# Fitting a Nanobody to a Polymerase Beta Nucleotidyltransferase Domain

A surface that mixes oily and charged side chains poses a chemical dilemma: a binder gains by covering the nonpolar groups, but pays for any polar group it buries without a partner. Here that surface belonged to a polymerase beta nucleotidyltransferase domain-containing protein from Roseobacteraceae, and the binder was a nanobody. Nothing was measured; all structures and binding effects were computational predictions.

Target sequence: MTRFEVLLEQRRQLHLKAAMAAWQTIHAQLASKGIEHELFGSLAKGDFREHSDIDLMILGKLTWEERAMVRRIAEDTASNAQVALDLFFAEDFNEKKILALLEH

Starting nanobody: QVQLQESGGGLVQPGGSLRLSCAASGSISRLNVWGWYRQTPGNQRELVATILFVGLTIYADSLKGRFTISRENAENTVYLQMNSLKPEDTAIYYCKYVRIRSPGSGESYWGQGTQVTVSS

In silico complex, binder last:
């Protein structure tokens, strides 16, 4: 492994550690507030790359206050860690969105 | 990568029933959409039934009440129960699996298809 390849691998590992720490922080805070959620995508599968996102699904029905709180917790944590976040709410899925997914 | 394995097609008399199965393996996600489609020669595939990971189902209007989509949570498998089959249901039936990436997009995978023939 070249010196360049070693440096690239070190950078990948640092980004992974930042993403995992951000996820763990988000998870602990959402769990403490009783917000059901699930990690998915590359981080959940262990296929994380330097530019991979945290993909997070929020389950159940939420009040507008709970949605705002979830966004603040997740987005601020990810921003502070310089990790990209994709945040989804299960209650937002409907027939139109299902059909759009199936077109591809 | 996701691999789909379809089964359960065959020849059946009018009025009969078949149950199609589609099992997914590989890079599976709990955030998914399953669909059953069918196709006759010279025509586009048409959606038969779909089920979202939260259990919401959609059926083609003409098939309502005769076909039921369901899934087995623990086995990453979707089923299509087809009752009161008619000759016009004769087609190749395809399973589609979508791994959701965002509310309007995902990664789609298709099965190879299974033939259903409804004939006297």
């Amino acid at each position: 492994m070249t010196r360049f390849e070693v440096l690239l691998e070190q950078r990948r590992q640092l980004h992974l550690k930042a993403a995992m720490a951000a996820w763990q922080t988000i998870h602990a805070q959402l769990a403490s507030k009783g917000i059901e959620h699930e990690l998915f995508g590359s981080l959940a599968k262990g296929d994380f790359r330097e530019h991979s996102d945290i993909d997070l699904m929020i389950l159940g029905k939420l009040t507008w206050e709970e949605r705002a709180m979830v966004r603040r917790i997740a987005e601020d944590t990810a921003s502070n860690a310089q990790v990209a976040l994709d945040l989804f709410f299960a209650e937002d899925f409907n027939e139109k969105k299902i059909l759009a997914l199936l077109e591809h | 990568q996701v691999q789909l394995q379809e089964s359960g097609g065959g020849l059946v008399q009018p009025g009969g029933s078949l149950r199609l199965s589609c099992a997914a393996s590989g890079s599976i996600s709990r955030l998914n959409v399953w669909g059953w489609y069918r196709q006759t020669p010279g025509n586009q595939r048409e959606l038969v039934a779909t089920i979202l990971f939260v259990g919401l189902t959609i059926y083609a209007d003409s098939l309502k009440g005769r076909f039921t989509i369901s899934r087995e949570n623990a086995e990453n498998t979707v089923y299509l129960q087809m009752n009161s089959l008619k000759p016009e249901d004769t087609a190749i039936y395809y399973c589609k699996y979508v791994r959701i990436r965002s509310p309007g997009s995902g990664e789609s995978y298709w099965g190879q298809g299974t033939q259903v023939t409804v004939s006297s």

Residues are numbered sequentially along each chain, without an antibody numbering scheme. Each round altered the best design so far, the incumbent. The first incumbent had no reliably modelled position on the target.

## Round 1

S29->R + P103->I changed the binder's CDR1 and CDR3 loops, at residues with no dependable contacts. The pair yielded a binder predicted to grip less firmly than the incumbent. Its placement remained uncertain, so contacts could not explain the decline.

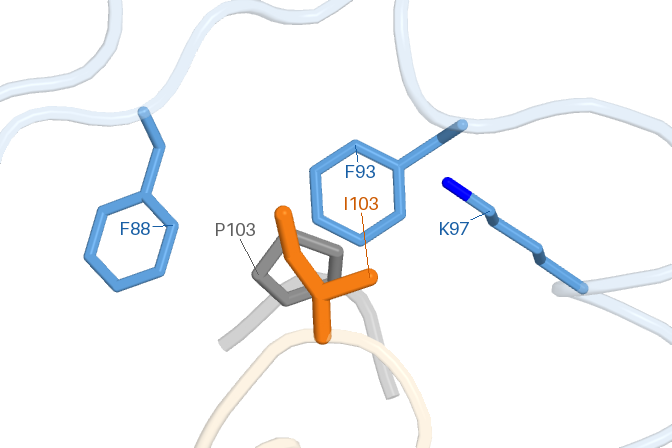
P103->I near target F88, F93 and K97, with the old side chain gray, the new one orange and target residues blue. Throughout, dashed lines are the polar contacts of just the one model drawn; only those that persist from model to model count as bonds in the text.

## Round 2

L56->N replaced a CDR2 leucine, whose partners were uncertain, with a polar amide. The result was an equivalent binder by prediction. Asparagine found no lasting contact, and the incumbent stayed.

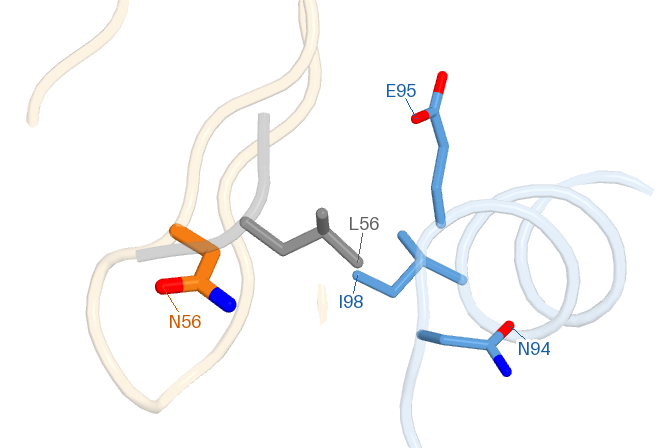
L56->N near target N94, E95 and I98.

## Round 3

S108->I put a branched hydrocarbon in place of a CDR3 serine with no established partner. Predicted binding deteriorated. The binder still lacked a settled position, leaving the cause unclear.

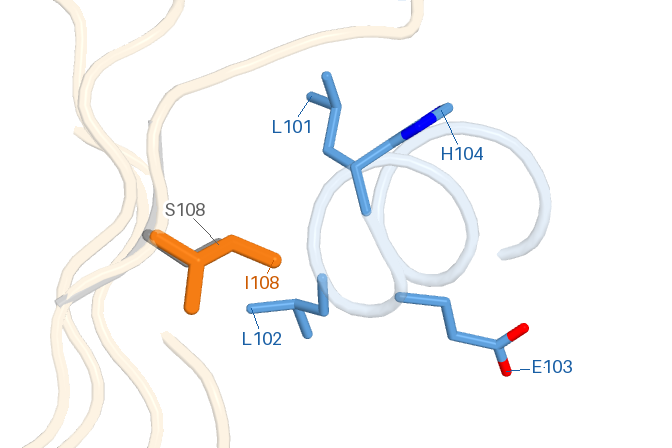
S108->I near target L101, L102, E103 and H104, with the old binder laid onto the new pose.

## Round 4

G104->Y + S108->G altered CDR3 residues that had no reliable contacts. The pair rendered the modelled binder stickier and was carried forward. The backbone of binder Y104 hydrogen-bonded to the target's terminal H104, which binder G108 also grazed. Relocating glycine's flexibility may have helped the loop settle, though neither change could be credited alone.

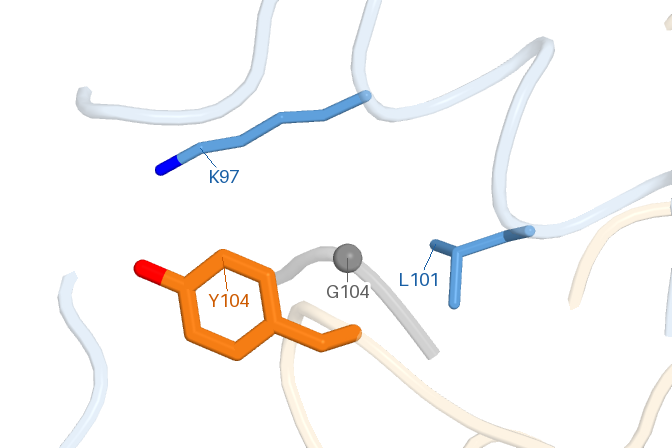
G104->Y near target K97 and L101.

## Round 5

R101->K + G106->A came next, also in CDR3. The arginine had brushed target F40, G41 and K45, and the glycine target H104. In a word, the prediction was neutral, and the incumbent stayed. Lysine skimmed target F40, G41 and E50, while alanine rested against H104. Such peripheral contacts probably contributed little.

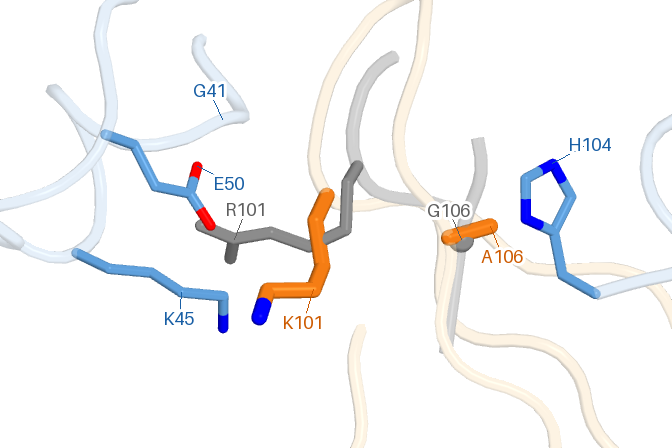
R101->K + G106->A near target G41, K45, E50 and H104, with the old binder laid onto the new pose.

## Round 6

V33->I + S105->D changed a CDR1 valine lying against target L102 and a CDR3 serine grazing target L101 and H104. The complex was expected to form as readily as before, so neither was kept. Isoleucine reached target I98, L101 and L102, and aspartate hydrogen-bonded to H104, but binder V98 lost its packing against target L101. Gains and losses may have cancelled.

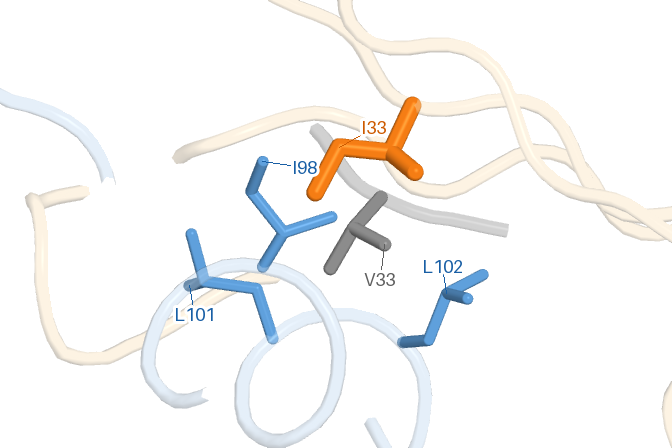
V33->I near target I98, L101 and L102.

## Round 7

P103->M + Y104->M replaced a proline nestled against target F88 and F93 and a tyrosine whose backbone bonded to target H104. The resulting binder was predicted to grip just as firmly, and the incumbent stood. Binder M103 met the same phenylalanines, and M104 retained the hydrogen bond, as befits an interaction made by the main chain.

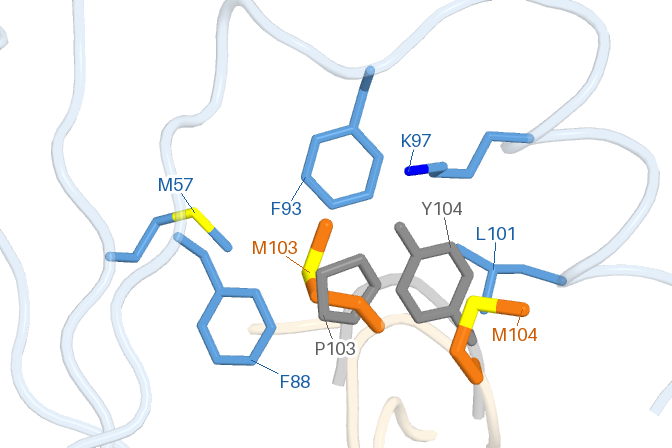
P103->M + Y104->M near target M57, F88, F93, K97 and L101.

## Round 8

R30->W + P103->Y introduced aromatic rings into CDR1 and CDR3. The arginine had lain against target E38 in a salt bridge, and the proline against target F88 and F93. The pair made a far better predicted binder, which became the incumbent.

Binder W30 covered target E38, F40 and M57. Binder Y103 packed against target F88, D92 and F93, and hydrogen-bonded to D92 and the backbone of F89. Broader burial with satisfied polar groups plausibly outweighed losing the salt bridge and binder L56's packing on target I98, although this round could not apportion the gain.

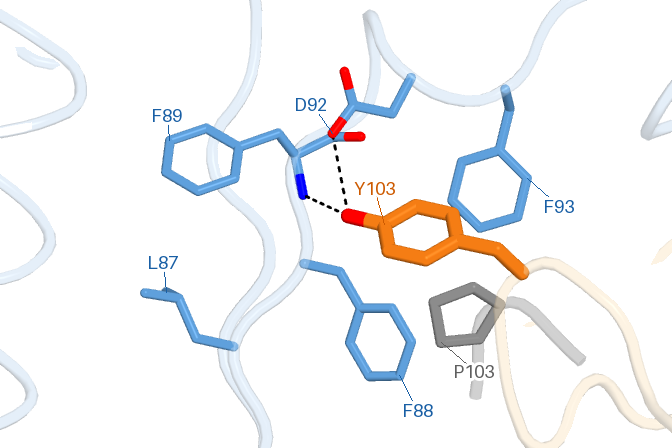
P103->Y near target L87, F88, F89, D92 and F93.

## Round 9

Y103->V removed the phenol that contacted target F88, D92 and F93 and bonded to F89 and D92. Predicted binding deteriorated sharply, and tyrosine stayed. Valine touched target D92, F93 and K97, but lost F88 and the hydrogen bonds. Binder W30 shifted from target E38, F40 and M57 to G41 and K45, suggesting that the tyrosine also held the wider interface in register.

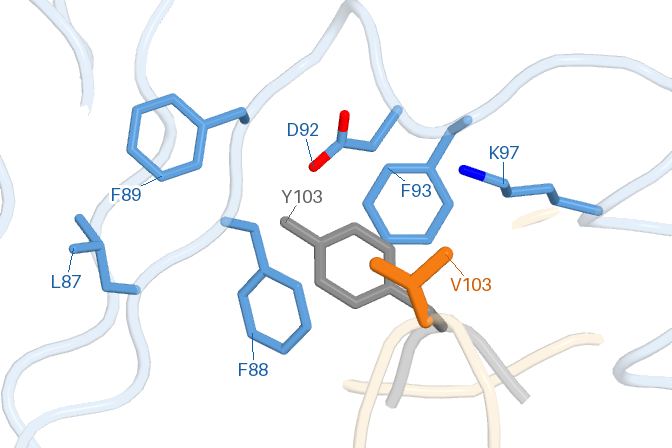
Y103->V near target L87, F88, F89, D92, F93 and K97.

## Round 10

L56->I exchanged isomers at a CDR2 position that only brushed target I98. The modelled binder was no more or less sticky, and leucine remained. Isoleucine lightly touched target F93 and I98. Like the earlier asparagine, it suggested a tolerant position at the rim.

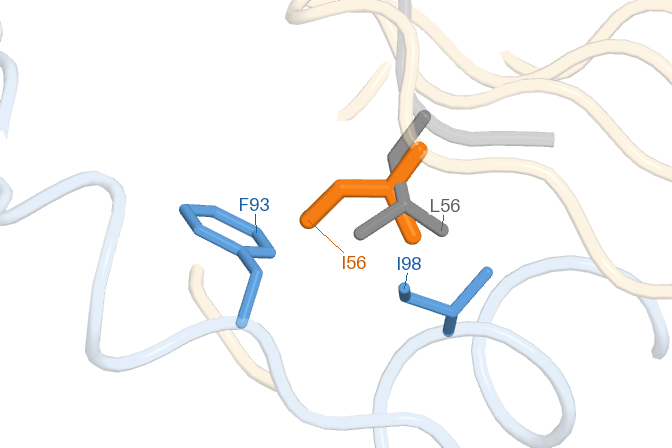
L56->I near target F93 and I98.

## Round 11

W34->A + V98->A shortened a CDR1 tryptophan grazing target L102 and a CDR3 valine packed against target L101 and L102. The predicted verdict was much worse, and both were discarded. Neither alanine held a contact, and the binder sat differently. Lost hydrophobic cover on the target's helix, weakened support for the binder's loops, or both could have been responsible.

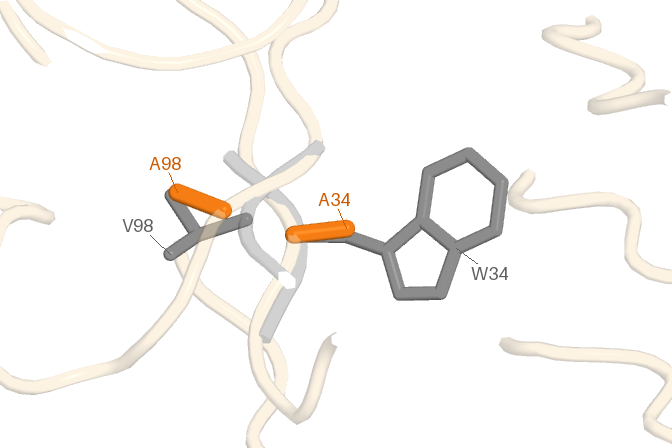
W34->A + V98->A, with the old binder laid onto the new pose and no target residue close enough to draw.

## Round 12

Y103->H + Y104->T replaced neighboring tyrosines. The first had engaged target F88, F89, D92 and F93; the second had leaned on target K97 and bonded through its backbone to H104. The complex was expected to form far less readily, so the incumbent stayed.

Threonine preserved the backbone bond, but histidine only skimmed target F93, K97 and L101, and binder W30 left target M57. The shorter ring probably could not reach tyrosine's polar partners, though lost packing on K97 may also have counted.

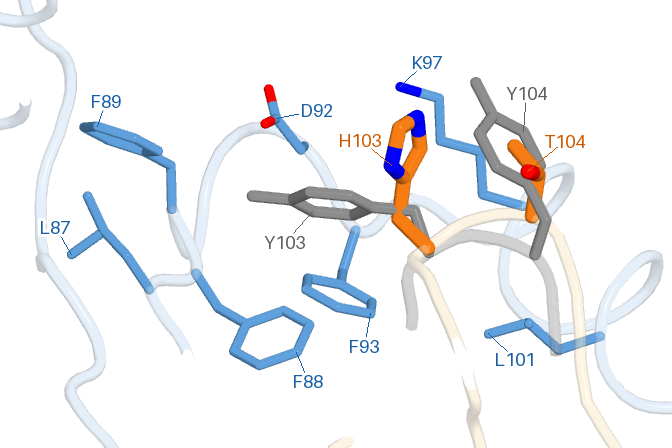
Y103->H + Y104->T near target L87, F88, F89, D92, F93, K97 and L101.

## Round 13

F53->L replaced a CDR2 ring seated against target M57 and F93. It yielded a binder predicted to grip less firmly and was dropped. Leucine kept no stable contact, and binder I100 lost target F93, although binder L56 regained target I98. Hydrophobicity alone seemed insufficient without the ring's reach and flat face.

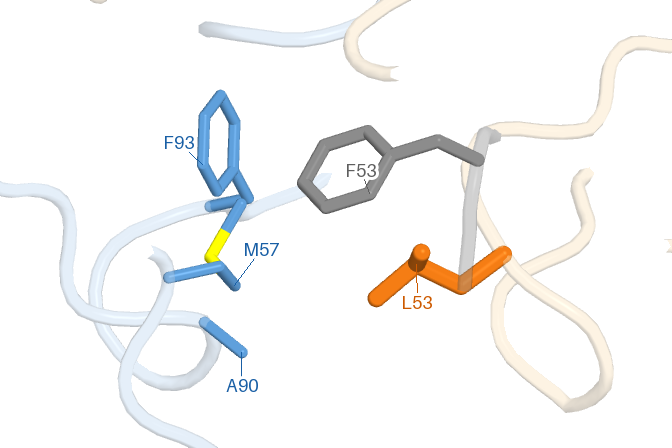
F53->L near target M57, A90 and F93.

## Round 14

Y103->W enlarged the ring that lay against target F88, D92 and F93 and bonded to F89 and D92. It made a far poorer binder by prediction, and tyrosine again stayed. Like valine, tryptophan met target D92, F93 and K97 without F88 or the hydrogen bonds. Binder W30 lost target E38 and M57, and binder I100 lost F93. The site apparently favored tyrosine's shape and hydroxyl over sheer bulk.

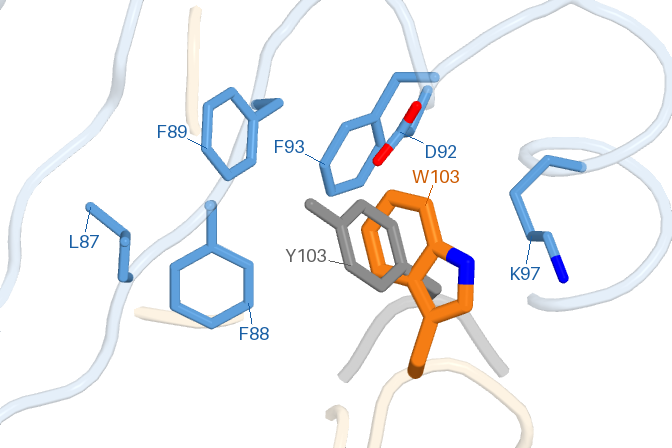
Y103->W near target L87, F88, F89, D92, F93 and K97.

## Round 15

V54->T substituted a hydroxyl for a methyl on a CDR2 residue grazing target L59 and A90. Predicted binding improved, and the change was kept. Threonine itself merely brushed A90, but binder F53 now packed against target A90 and binder S102 against target F88, while binder W30 lost target F40. The benefit was probably indirect, with a more polar edge letting the loops reseat.

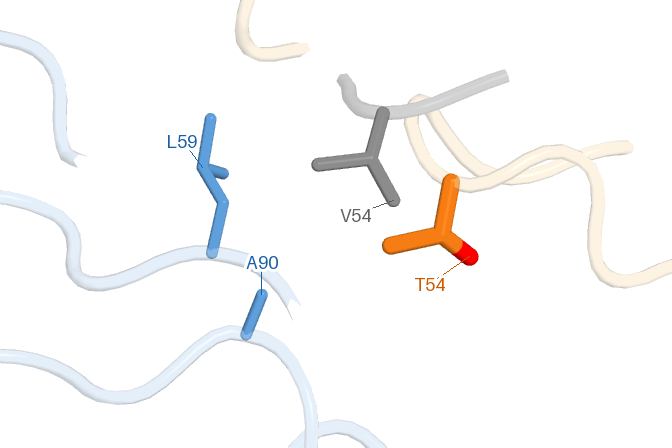
V54->T near target L59 and A90.

## Round 16

L52->I + F53->Y altered a CDR2 leucine resting on target F93 and I98 and the phenylalanine against target M57, A90 and F93. The pair rendered the modelled binder much less sticky and was not kept.

Isoleucine retained its partners, but tyrosine lost A90. Binder W30 traded target M57 for F40, binder S102 left target F88, and binder I58 gained target L99. An unpartnered hydroxyl may have disturbed the fit, though isoleucine's branching could also have contributed.

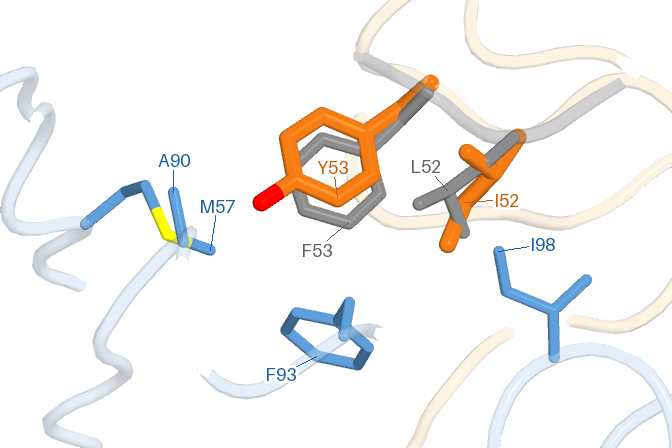
L52->I + F53->Y near target M57, A90, F93 and I98, with the old binder laid onto the new pose.

## What the target asked of a binder

The best design was the incumbent from round 15, carrying R30->W + V54->T + P103->Y + G104->Y + S108->G. It had a confidently modelled interface and was predicted to bind far better than the start.

Final nanobody: QVQLQESGGGLVQPGGSLRLSCAASGSISWLNVWGWYRQTPGNQRELVATILFTGLTIYADSLKGRFTISRENAENTVYLQMNSLKPEDTAIYYCKYVRIRSYYSGEGYWGQGTQVTVSS

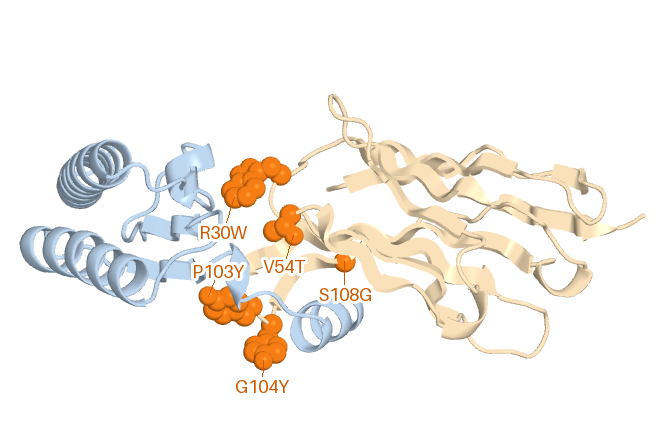
The whole final complex, with the target pale blue, the binder pale orange and side chains that differ from the start as orange spheres.

The predictions favored broad nonpolar cover secured by well-placed hydrogen bonds. The clearest preference was tyrosine at binder position 103, packing against target F88, D92, F93 and K97 and bonding to D92 and the F89 backbone. Phenylalanine suited binder position 53, against target M57, A90 and F93, with threonine beside it at 54. Binder W30 and L31 covered the target's M57 and neighboring E38 and F40, though tryptophan's own contribution was never isolated.

Along the target's stretch from F93 to L102, the models favored mostly aliphatic cover from binder V33, L47, L52, I58, V98 and I100. Binder K96 and the main chain of Y104 anchored the target's terminus through hydrogen bonds, while binder position 56 appeared tolerant.

The predictions argued against smaller or bulkier substitutes for binder Y103, leucine at 53, isoleucine at 52 combined with tyrosine at 53, and trimming W34 and V98 together. Extra contacts at the rim brought little predicted benefit by themselves.